# Side-chain changes in a nanobody against a DUF4296 protein

The target was a DUF4296 domain-containing protein from Arcicella.

Target sequence: MRLIILLLATLLIACGSEDKPANLIEQDKMSKILADVHEAEARVNNMHLGGQDSSLLAYQRLRWKIMKQHQTDTATFRVSLKYYVTHPPAFKSMYEDVKIILENRRKAVQTVKPKVAKSDTLKKAPASQSIKQP

Starting nanobody, numbered sequentially along the chain: EVQLLESGGGEVQPGGSLRLSCAASGFTLSDGMNSWYRQAPGKQREWVSVIFGLDFTAYAESVKGRFTISRDNAKNTLYLQMSSLRAEDTAVYYCTSLFINLNDNYEIKEYWGQGTLVTVKP

In silico complex, binder last:
């Protein structure tokens, strides 16, 4: 009974590990890299550079720096990302980690402000003060 | 409102070609990771292809060399060019986008189209 289960488990493991790259970036590190990549893409998109060459150069420079910071390269990243996107349970788990990383980074910058400050500004209608000049 | 709308499905002979389109509205496709999935009758949904960033693409082994994913950012439209079609490619094809809203609630947003049917007649 247990030998049959072990044989079935071995077959499942072989099918699940097919085409696994030798230099696979493990999920914890890959999640950190993807969080950095997503922030870099958002930064370039928010610059509204207009010129396609300028946006491309900015993105490529940021991606290259990210790869160096994580002691990897674009080729290894591409191979690793292909592995994850072809394994949906691992891919979804990895992106939950990416979400957590990005949420924590936003909290650390303390940029999460409710719009209350703008509401308070709207309540102070100070423009109604007449200067009595003309 | 967010919407992904697939089109271009239909019936085709073995060895034929089709081009699927997925028009996005309410968000920018290039801000996300965009994929095609398919589901054959009675089978689990399977990944077909992905485009991410400016120059990353990847394909399931079963379609590599026959299918090409692309994106037209000016039209905010994702494409899947399918050639050398086989009976095993018969499925409903779904356009998807994985988007992380960094400017709001930091949620992962996974958008799906309603699907377009591709039938390869034997």
């Amino acid at each position: 009974m247990r030998l049959i289960i072990l044989l079935l488990a071995t077959l499942l493991i072989a099918c699940g590990s097919e085409d696994k790259p030798a230099n696979l970036i493990e999920q914890d590190k890959m999640s950190k890299i993807l969080a950095d990549v997503h922030e870099a893409e958002a930064r370039v998109n928010n610059m509204h550079l207009g010129g396609q060459d300028s946006s491309l150069l900015a993105y490529q420079r940021l991606r290259w720096k990210i790869m160096k910071q994580h002691q990897t390269d674009t080729a290894t990243f591409r191979v690793s990302l292909k592995y994850y996107v072809t394994h949906p349970p691992a891919f979804k788990s990895m992106y939950e980690d990416v979400k957590i990383i990005l949420e924590n980074r936003r909290k650390a910058v303390q940029t999460v402000k409710p719009k209350v400050a703008k509401s308070d500004t709207l309540k102070k209608a100070p423009a109604s003060q007449s200067i009595k000049q003309p | 409102e967010v919407q992904l709308l697939e089109s271009g499905g239909g019936e085709v002979q073995p060895g034929g070609s089709l081009r699927l389109s997925c028009a996005a509205s309410g968000f920018t496709l290039s801000d996300g990771m965009n994929s095609w999935y398919r589901q054959a009758p009675g089978k689990q949904r399977e990944w077909v292809s992905v485009i991410f960033g400016l120059d990353f693409t990847a394909y399931a082994e079963s379609v590599k060399g026959r299918f090409t994913i692309s994106r037209d950012n000016a039209k905010n439209t994702l494409y899947l060019q399918m050639s050398s079609l086989r009976a095993e490619d018969t499925a409903v094809y779904y356009c998807t986008s994985l988007f992380i809203n960094l400017n709001d609630n930091y949620e992962i947003k996974e958008y799906w189209g309603q699907g377009t049917l591709v039938t390869v007649k034997p």

Every structure described here, and every gain, loss or lack of effect, was estimated by computation rather than measured.

## Leu98 to Phe, Ile100 to Leu and Leu102 to Ile

The first step changed Leu98 to Phe, Ile100 to Leu and Leu102 to Ile in the binder's CDR3 loop, and predicted affinity increased. This variant replaced the starting design as the reference, the design on which further changes were made and judged. Phe98 lay against target Phe91 and Tyr95, as leucine had. Position 100 kept target His38 but left Tyr95 and Leu102, while position 102 gave up target Leu102 and only grazed Ala42 and Arg106. An aromatic ring among aromatic neighbours may have outweighed these losses, although no change was tested alone.

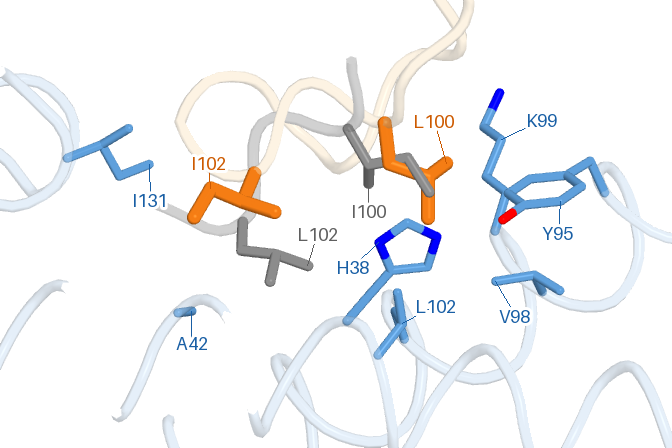
Ile100 to Leu and Leu102 to Ile, with old side chains in gray, new ones in orange and target residues, including His38, Tyr95 and Leu102, in blue. Here and below, any dashes link polar atoms that lie close in one sampled model; the description keeps to bonds found in a majority of the models.

## Asp55 to Thr and Tyr59 to Asp

Changing Asp55 to Thr and Tyr59 to Asp in CDR2 was predicted to weaken binding. Asp55 had formed a salt bridge with target Arg63 and hydrogen bonds with Gln60 and Arg78; threonine offered a hydrogen bond to Arg63 and packing against Leu56. Binder position 59 lost its backbone hydrogen bond to target Lys82, and the nanobody shifted. Either change could have been responsible.

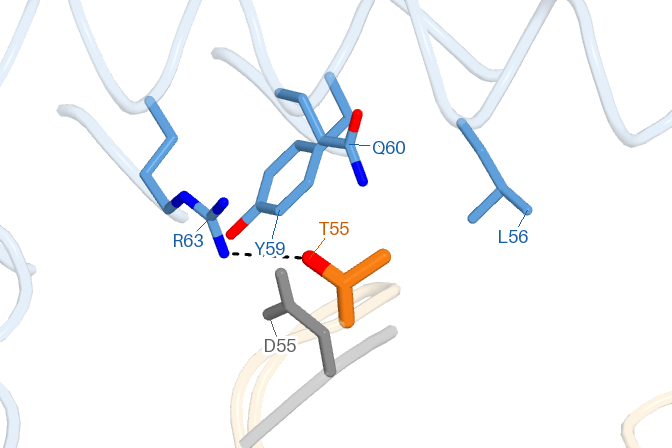
Asp55 to Thr beside target Leu56, Tyr59, Gln60 and Arg63.

## Phe56 to Gln

With Phe56 to Gln in CDR2, predicted affinity was lower. The phenyl ring had rested on target Arg78 and Leu81, whereas glutamine lay against Arg63 and Phe77. A polar amide was probably a poor substitute for the ring's broad nonpolar surface.

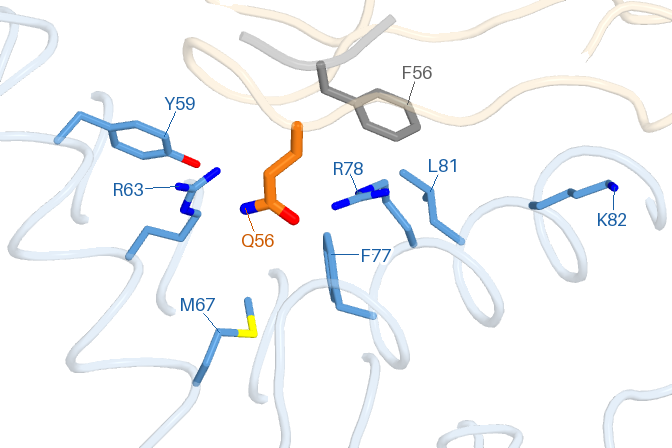
Phe56 to Gln among target Arg63, Phe77, Arg78 and Leu81.

## Phe52 to Arg, Asp55 to Leu and Phe56 to Met

The next step combined Phe52 to Arg, Asp55 to Leu and Phe56 to Met in CDR2, and the modelled interface deteriorated. Arg52 retained target Leu34 and Val37, lost Leu81 and formed a salt bridge with Glu41. Leu55 surrendered the aspartate's polar contacts, and Met56 exchanged target Leu81 for Phe77 as the binder moved. Placing a charge beside nonpolar residues may have cost more than the salt bridge returned, but the effects could not be separated.

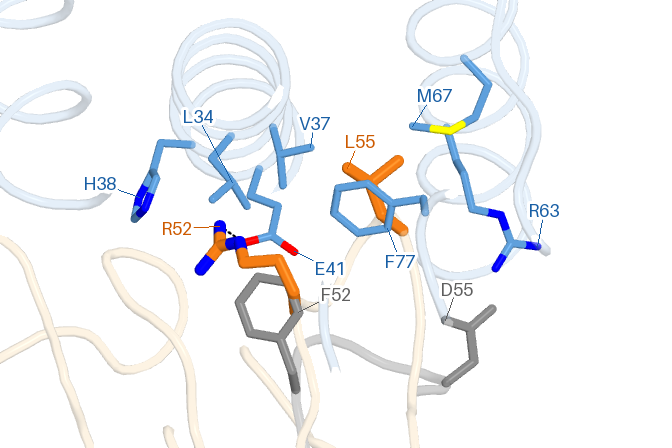
Phe52 to Arg and Asp55 to Leu with target Leu34, Val37, Glu41 and Arg63.

## Asp55 to Gly

Asp55 to Gly was predicted to strengthen binding greatly, and the variant became the reference. Glycine gave up the salt bridge and hydrogen bonds, merely brushing target Tyr59 and Arg63. The nanobody, however, settled differently: its Ser30 gained a hydrogen bond to target Asn45, its Val50 reached Leu81, and its Phe56 now lay among Val37, Arg63, Met67, Thr74 and Phe77. Glycine's small size and backbone freedom probably permitted an overall fit worth more than the aspartate's own contacts.

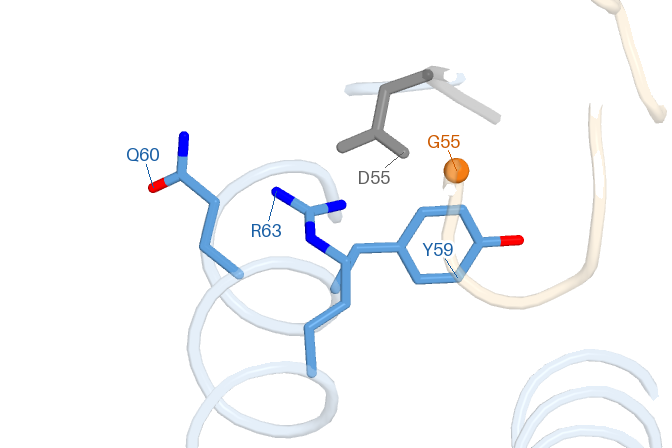
Asp55 to Gly near target Tyr59, Gln60 and Arg63.

## Phe98 to Trp

After Phe98 to Trp in CDR3, predicted affinity decreased. Tryptophan kept target Phe91 but traded Tyr95 for Lys92, and binder Glu107 lost its salt bridge with target Lys99. The larger ring apparently fitted the aromatic patch less well.

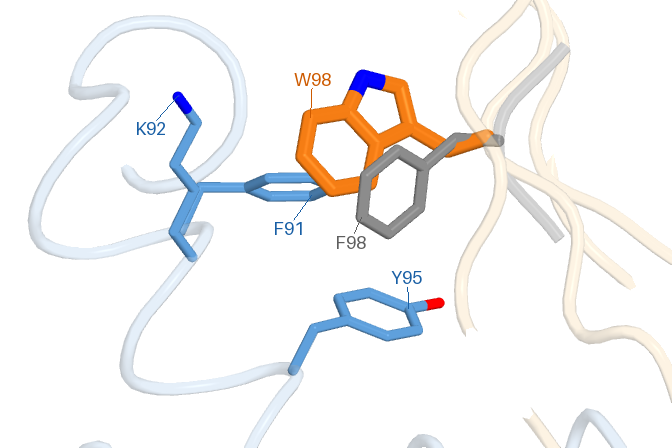
Phe98 to Trp with target Phe91, Lys92 and Tyr95.

## Gly55 to Ile, Phe56 to Val and Tyr106 to Arg

When Gly55 to Ile and Phe56 to Val in CDR2 were combined with Tyr106 to Arg in CDR3, predicted affinity was much lower. Ile55 pressed against target Arg63, Val56 reached only Phe77 and Arg78, and binder Leu54 lost its hold on target Val37, Ala40 and Glu41. The new arginine kept target Glu103 but lost the tyrosine's contacts with Leu102 and Arg106. Adjacent branched side chains may have distorted CDR2, though the CDR3 change could also have contributed.

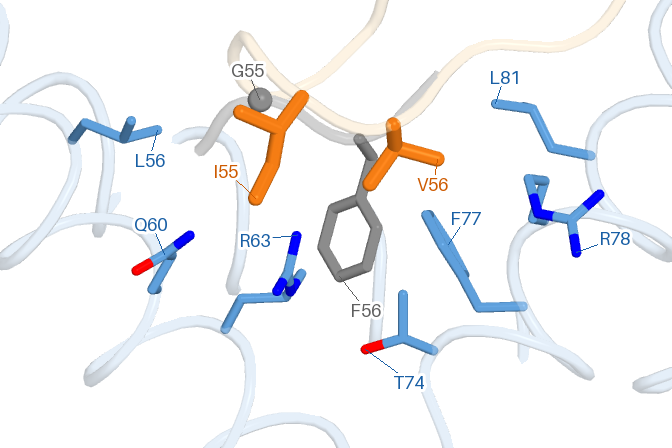
Gly55 to Ile and Phe56 to Val among target Arg63, Thr74, Phe77 and Arg78.

## Ser30 to Gln, Gly53 to Tyr and Phe56 to Tyr

Ser30 to Gln in CDR1, together with Gly53 to Tyr and Phe56 to Tyr in CDR2, was predicted to weaken binding severely. Gln30 lost serine's contacts with target Glu41 and Asn45. Tyr53 lay against Glu41, which glycine had scarcely reached, and Tyr56 left target Val37, Met67, Thr74 and Phe77, contacting only Arg63 and Arg78. Crowding at position 53 and a hydroxyl in a largely nonpolar site were both plausible causes.

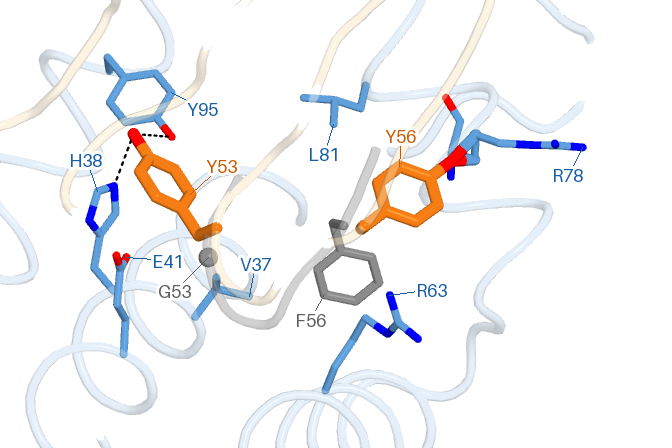
Gly53 to Tyr and Phe56 to Tyr with target Val37, Glu41, Arg63 and Arg78.

## Phe52 to Ala and Phe99 to Gly

With Phe52 to Ala in CDR2 and Phe99 to Gly in CDR3, the modelled interface improved, and both changes entered the reference. Alanine abandoned the ring's packing against target Leu34, Val37, His38 and Phe77, while binder position 99 had no lasting contact before or after. Elsewhere, binder Asp31 gained a backbone hydrogen bond to target His38, and binder Phe98 and Ile108 reached Lys92 and Lys99 respectively, although binder Glu107 lost its salt bridge. Removing bulk may have let the loops settle, but the contacts did not clearly explain the gain.

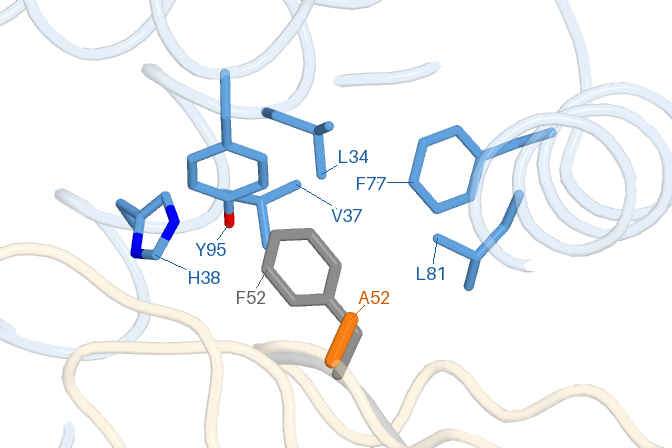
Phe52 to Ala among target Leu34, Val37, His38, Phe77 and Leu81.

## Met33 to Tyr and Phe98 to Leu

Pairing Met33 to Tyr in CDR1 with Phe98 to Leu in CDR3 decreased predicted affinity. Tyr33 kept target Leu34, Phe91 and Tyr95 but lost Leu81, and Leu98 retained only Phe91. Flexible methionine and the broader phenylalanine probably covered this nonpolar surface more completely, although their separate shares remained unknown.

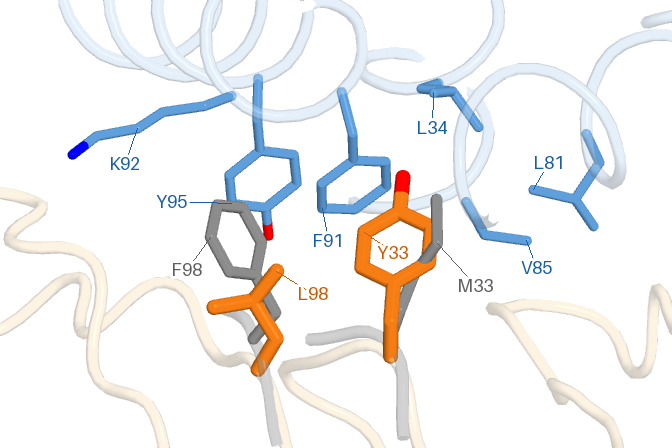
Met33 to Tyr and Phe98 to Leu beside target Leu34, Leu81, Phe91 and Tyr95.

## Asp104 to Trp

Asp104 to Trp in CDR3 left predicted affinity essentially unchanged and was not kept. Neither residue made a stable target contact, so the added hydrophobic surface presumably had nothing to cover. Binder Asp31 lost its hydrogen bond to target His38 without evident cost.

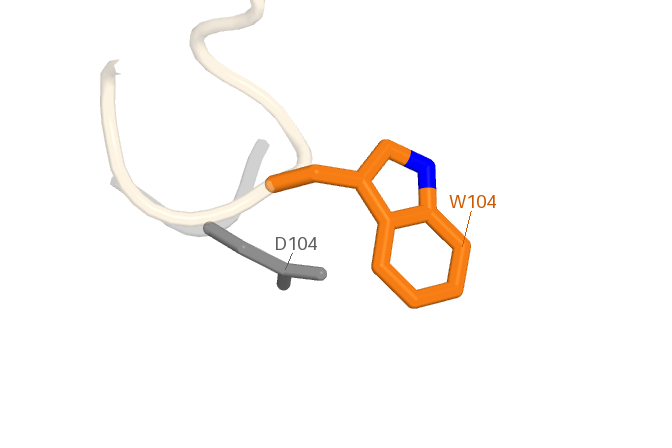
Asp104 to Trp, with no target residue near enough to be drawn.

## Gly32 to Ser

Gly32 to Ser in CDR1 had a roughly neutral effect on predicted binding, and the reference stood. Both residues only skimmed target His38, suggesting room for a small side chain but little for it to gain.

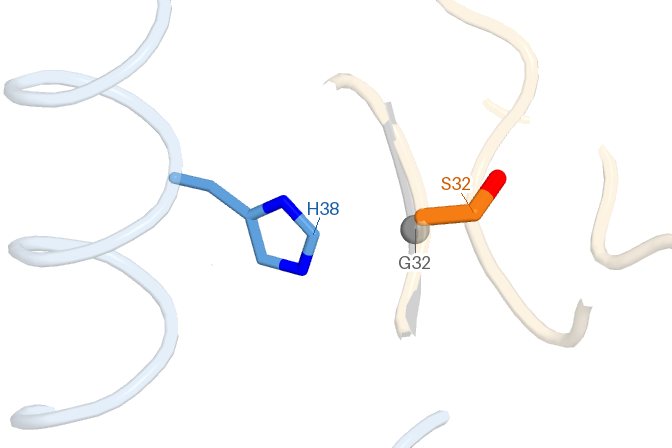
Gly32 to Ser next to target His38.

## Phe56 to Arg and Phe98 to Thr

On changing Phe56 to Arg and Phe98 to Thr, the modelled interface deteriorated sharply. The variant could not be placed reliably on the target, so its contacts were unknown. In the reference, Phe56 had engaged target Arg63, Met67, Thr74 and Phe77, and Phe98 had engaged Phe91, Lys92 and Tyr95. Polar replacements probably undermined both anchors.

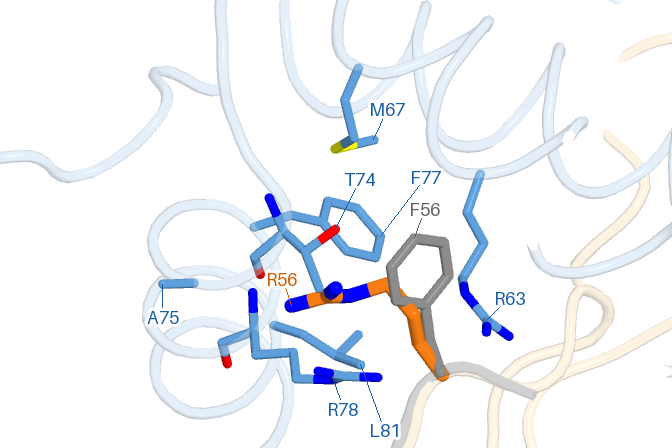
Phe56 to Arg, with the variant laid onto the reference pose, near target Arg63, Met67, Thr74 and Phe77.

## Leu54 to Ile and Tyr106 to Phe

After Leu54 to Ile in CDR2 and Tyr106 to Phe in CDR3, predicted affinity was about the same, and neither change was retained. Ile54 preserved leucine's packing against target Val37, Ala40, Tyr59, Leu62 and Arg63 and extended it to Glu41. Phe106 still met target Leu102, Glu103 and Arg106, suggesting that the tyrosine hydroxyl was dispensable.

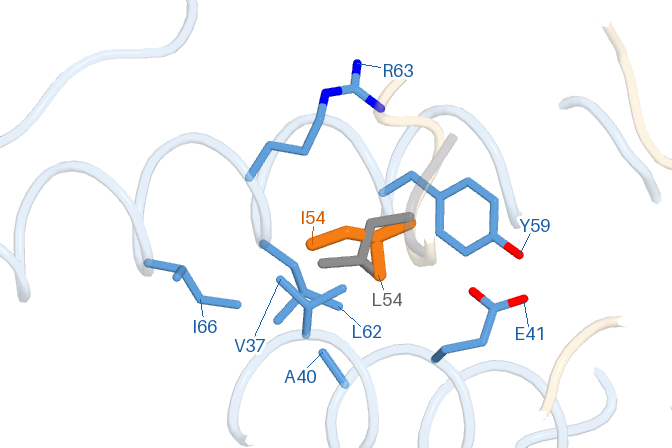
Leu54 to Ile among target Val37, Ala40, Glu41, Tyr59, Leu62 and Arg63.

## Gly53 to Arg

Gly53 to Arg in CDR2 decreased predicted affinity greatly. Where glycine had hardly met the target, arginine packed against Val37, hydrogen-bonded to His38 and formed a salt bridge with Glu41. Yet binder Ser30 and Asp31 lost their contacts with target Glu41, Asn45 and His38. The long side chain seemed to displace CDR1, consistent with the earlier decline when tyrosine occupied this position.

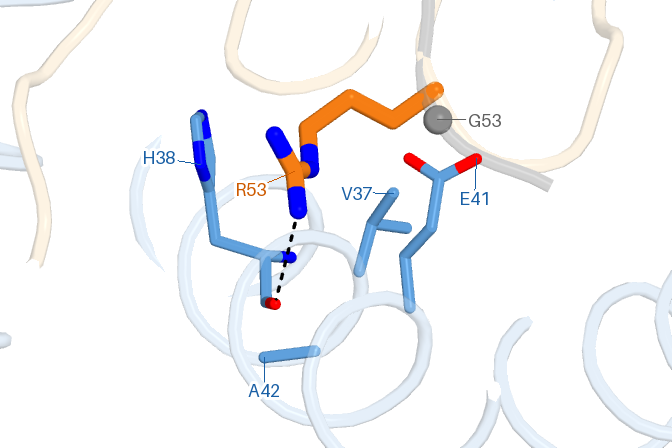
Gly53 to Arg with target Val37, His38, Glu41 and Ala42.

## Asn103 to Tyr, Asn105 to Arg and Tyr106 to Gln

The CDR3 changes Asn103 to Tyr, Asn105 to Arg and Tyr106 to Gln made little difference to predicted affinity and were not carried forward. Binder position 103 still lacked a stable contact. Arg105 replaced a glancing contact with a backbone hydrogen bond to target Lys99, but approached the similarly charged target Arg106. Gln106 lost the ring's packing against target Leu102, Glu103 and Arg106. Gains and losses may have cancelled, or this stretch may have contributed little.

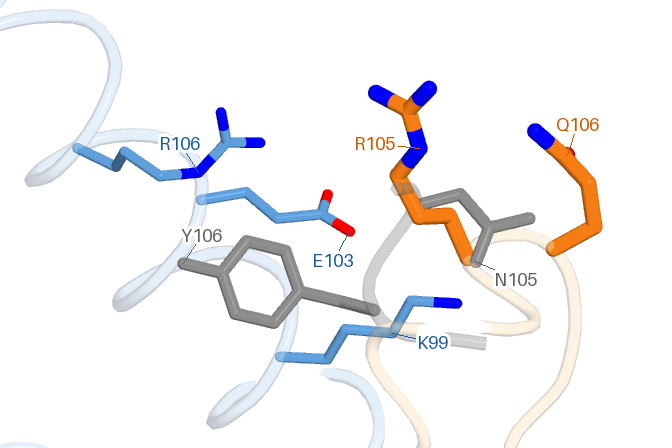
Asn105 to Arg and Tyr106 to Gln, with the old binder laid onto the new pose, beside target Lys99, Glu103 and Arg106.

## The resulting design

The best design carried Phe52 to Ala, Asp55 to Gly, Leu98 to Phe, Phe99 to Gly, Ile100 to Leu and Leu102 to Ile. Its predicted affinity was far higher than that of the starting nanobody, and its interface was modelled with confidence.

Final sequence: EVQLLESGGGEVQPGGSLRLSCAASGFTLSDGMNSWYRQAPGKQREWVSVIAGLGFTAYAESVKGRFTISRDNAKNTLYLQMSSLRAEDTAVYYCTSFGLNINDNYEIKEYWGQGTLVTVKP

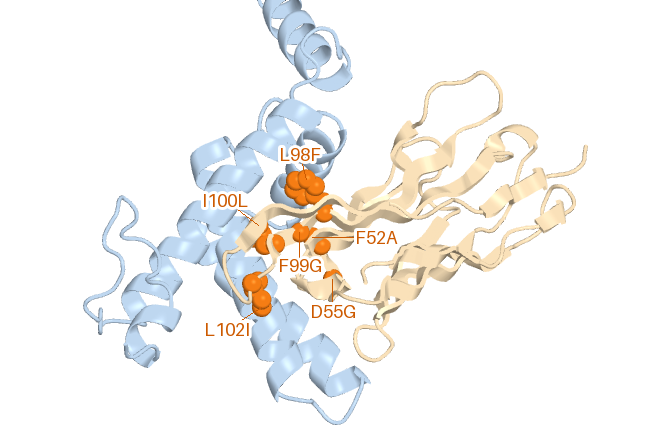
The whole final complex, with the target in pale blue, the binder in pale orange and side chains differing from the start as orange spheres.

## What the predictions favored

The predictions favored hydrophobic side chains fitted against the target's helices. In CDR2, this meant leucine or isoleucine at position 54, against target Val37, Ala40 and Leu62, and phenylalanine at 56, against Met67 and Phe77. Binder Met33 and Phe98 covered the patch around target Phe91 and Tyr95. Binder Trp47 and Val50 added packing at target Val85, as did Ile108 at Tyr95, though these were never varied. Polar contacts joined binder Ser30, Arg71 and Asn73 to the target's Glu41 and Asn45 region, and binder Glu61 to target Lys82.

Small residues beside the anchors also mattered. The models preferred glycine at binder positions 53 and 55, and Ala52 with Gly99 as a pair, while positions 32 and 103 to 106 showed some tolerance. They disfavored bulk at 53, polar replacement of Phe56 and a larger ring at 98. A salt bridge was no assurance of higher predicted affinity when the side chain forming it appeared to keep the surrounding loops from seating.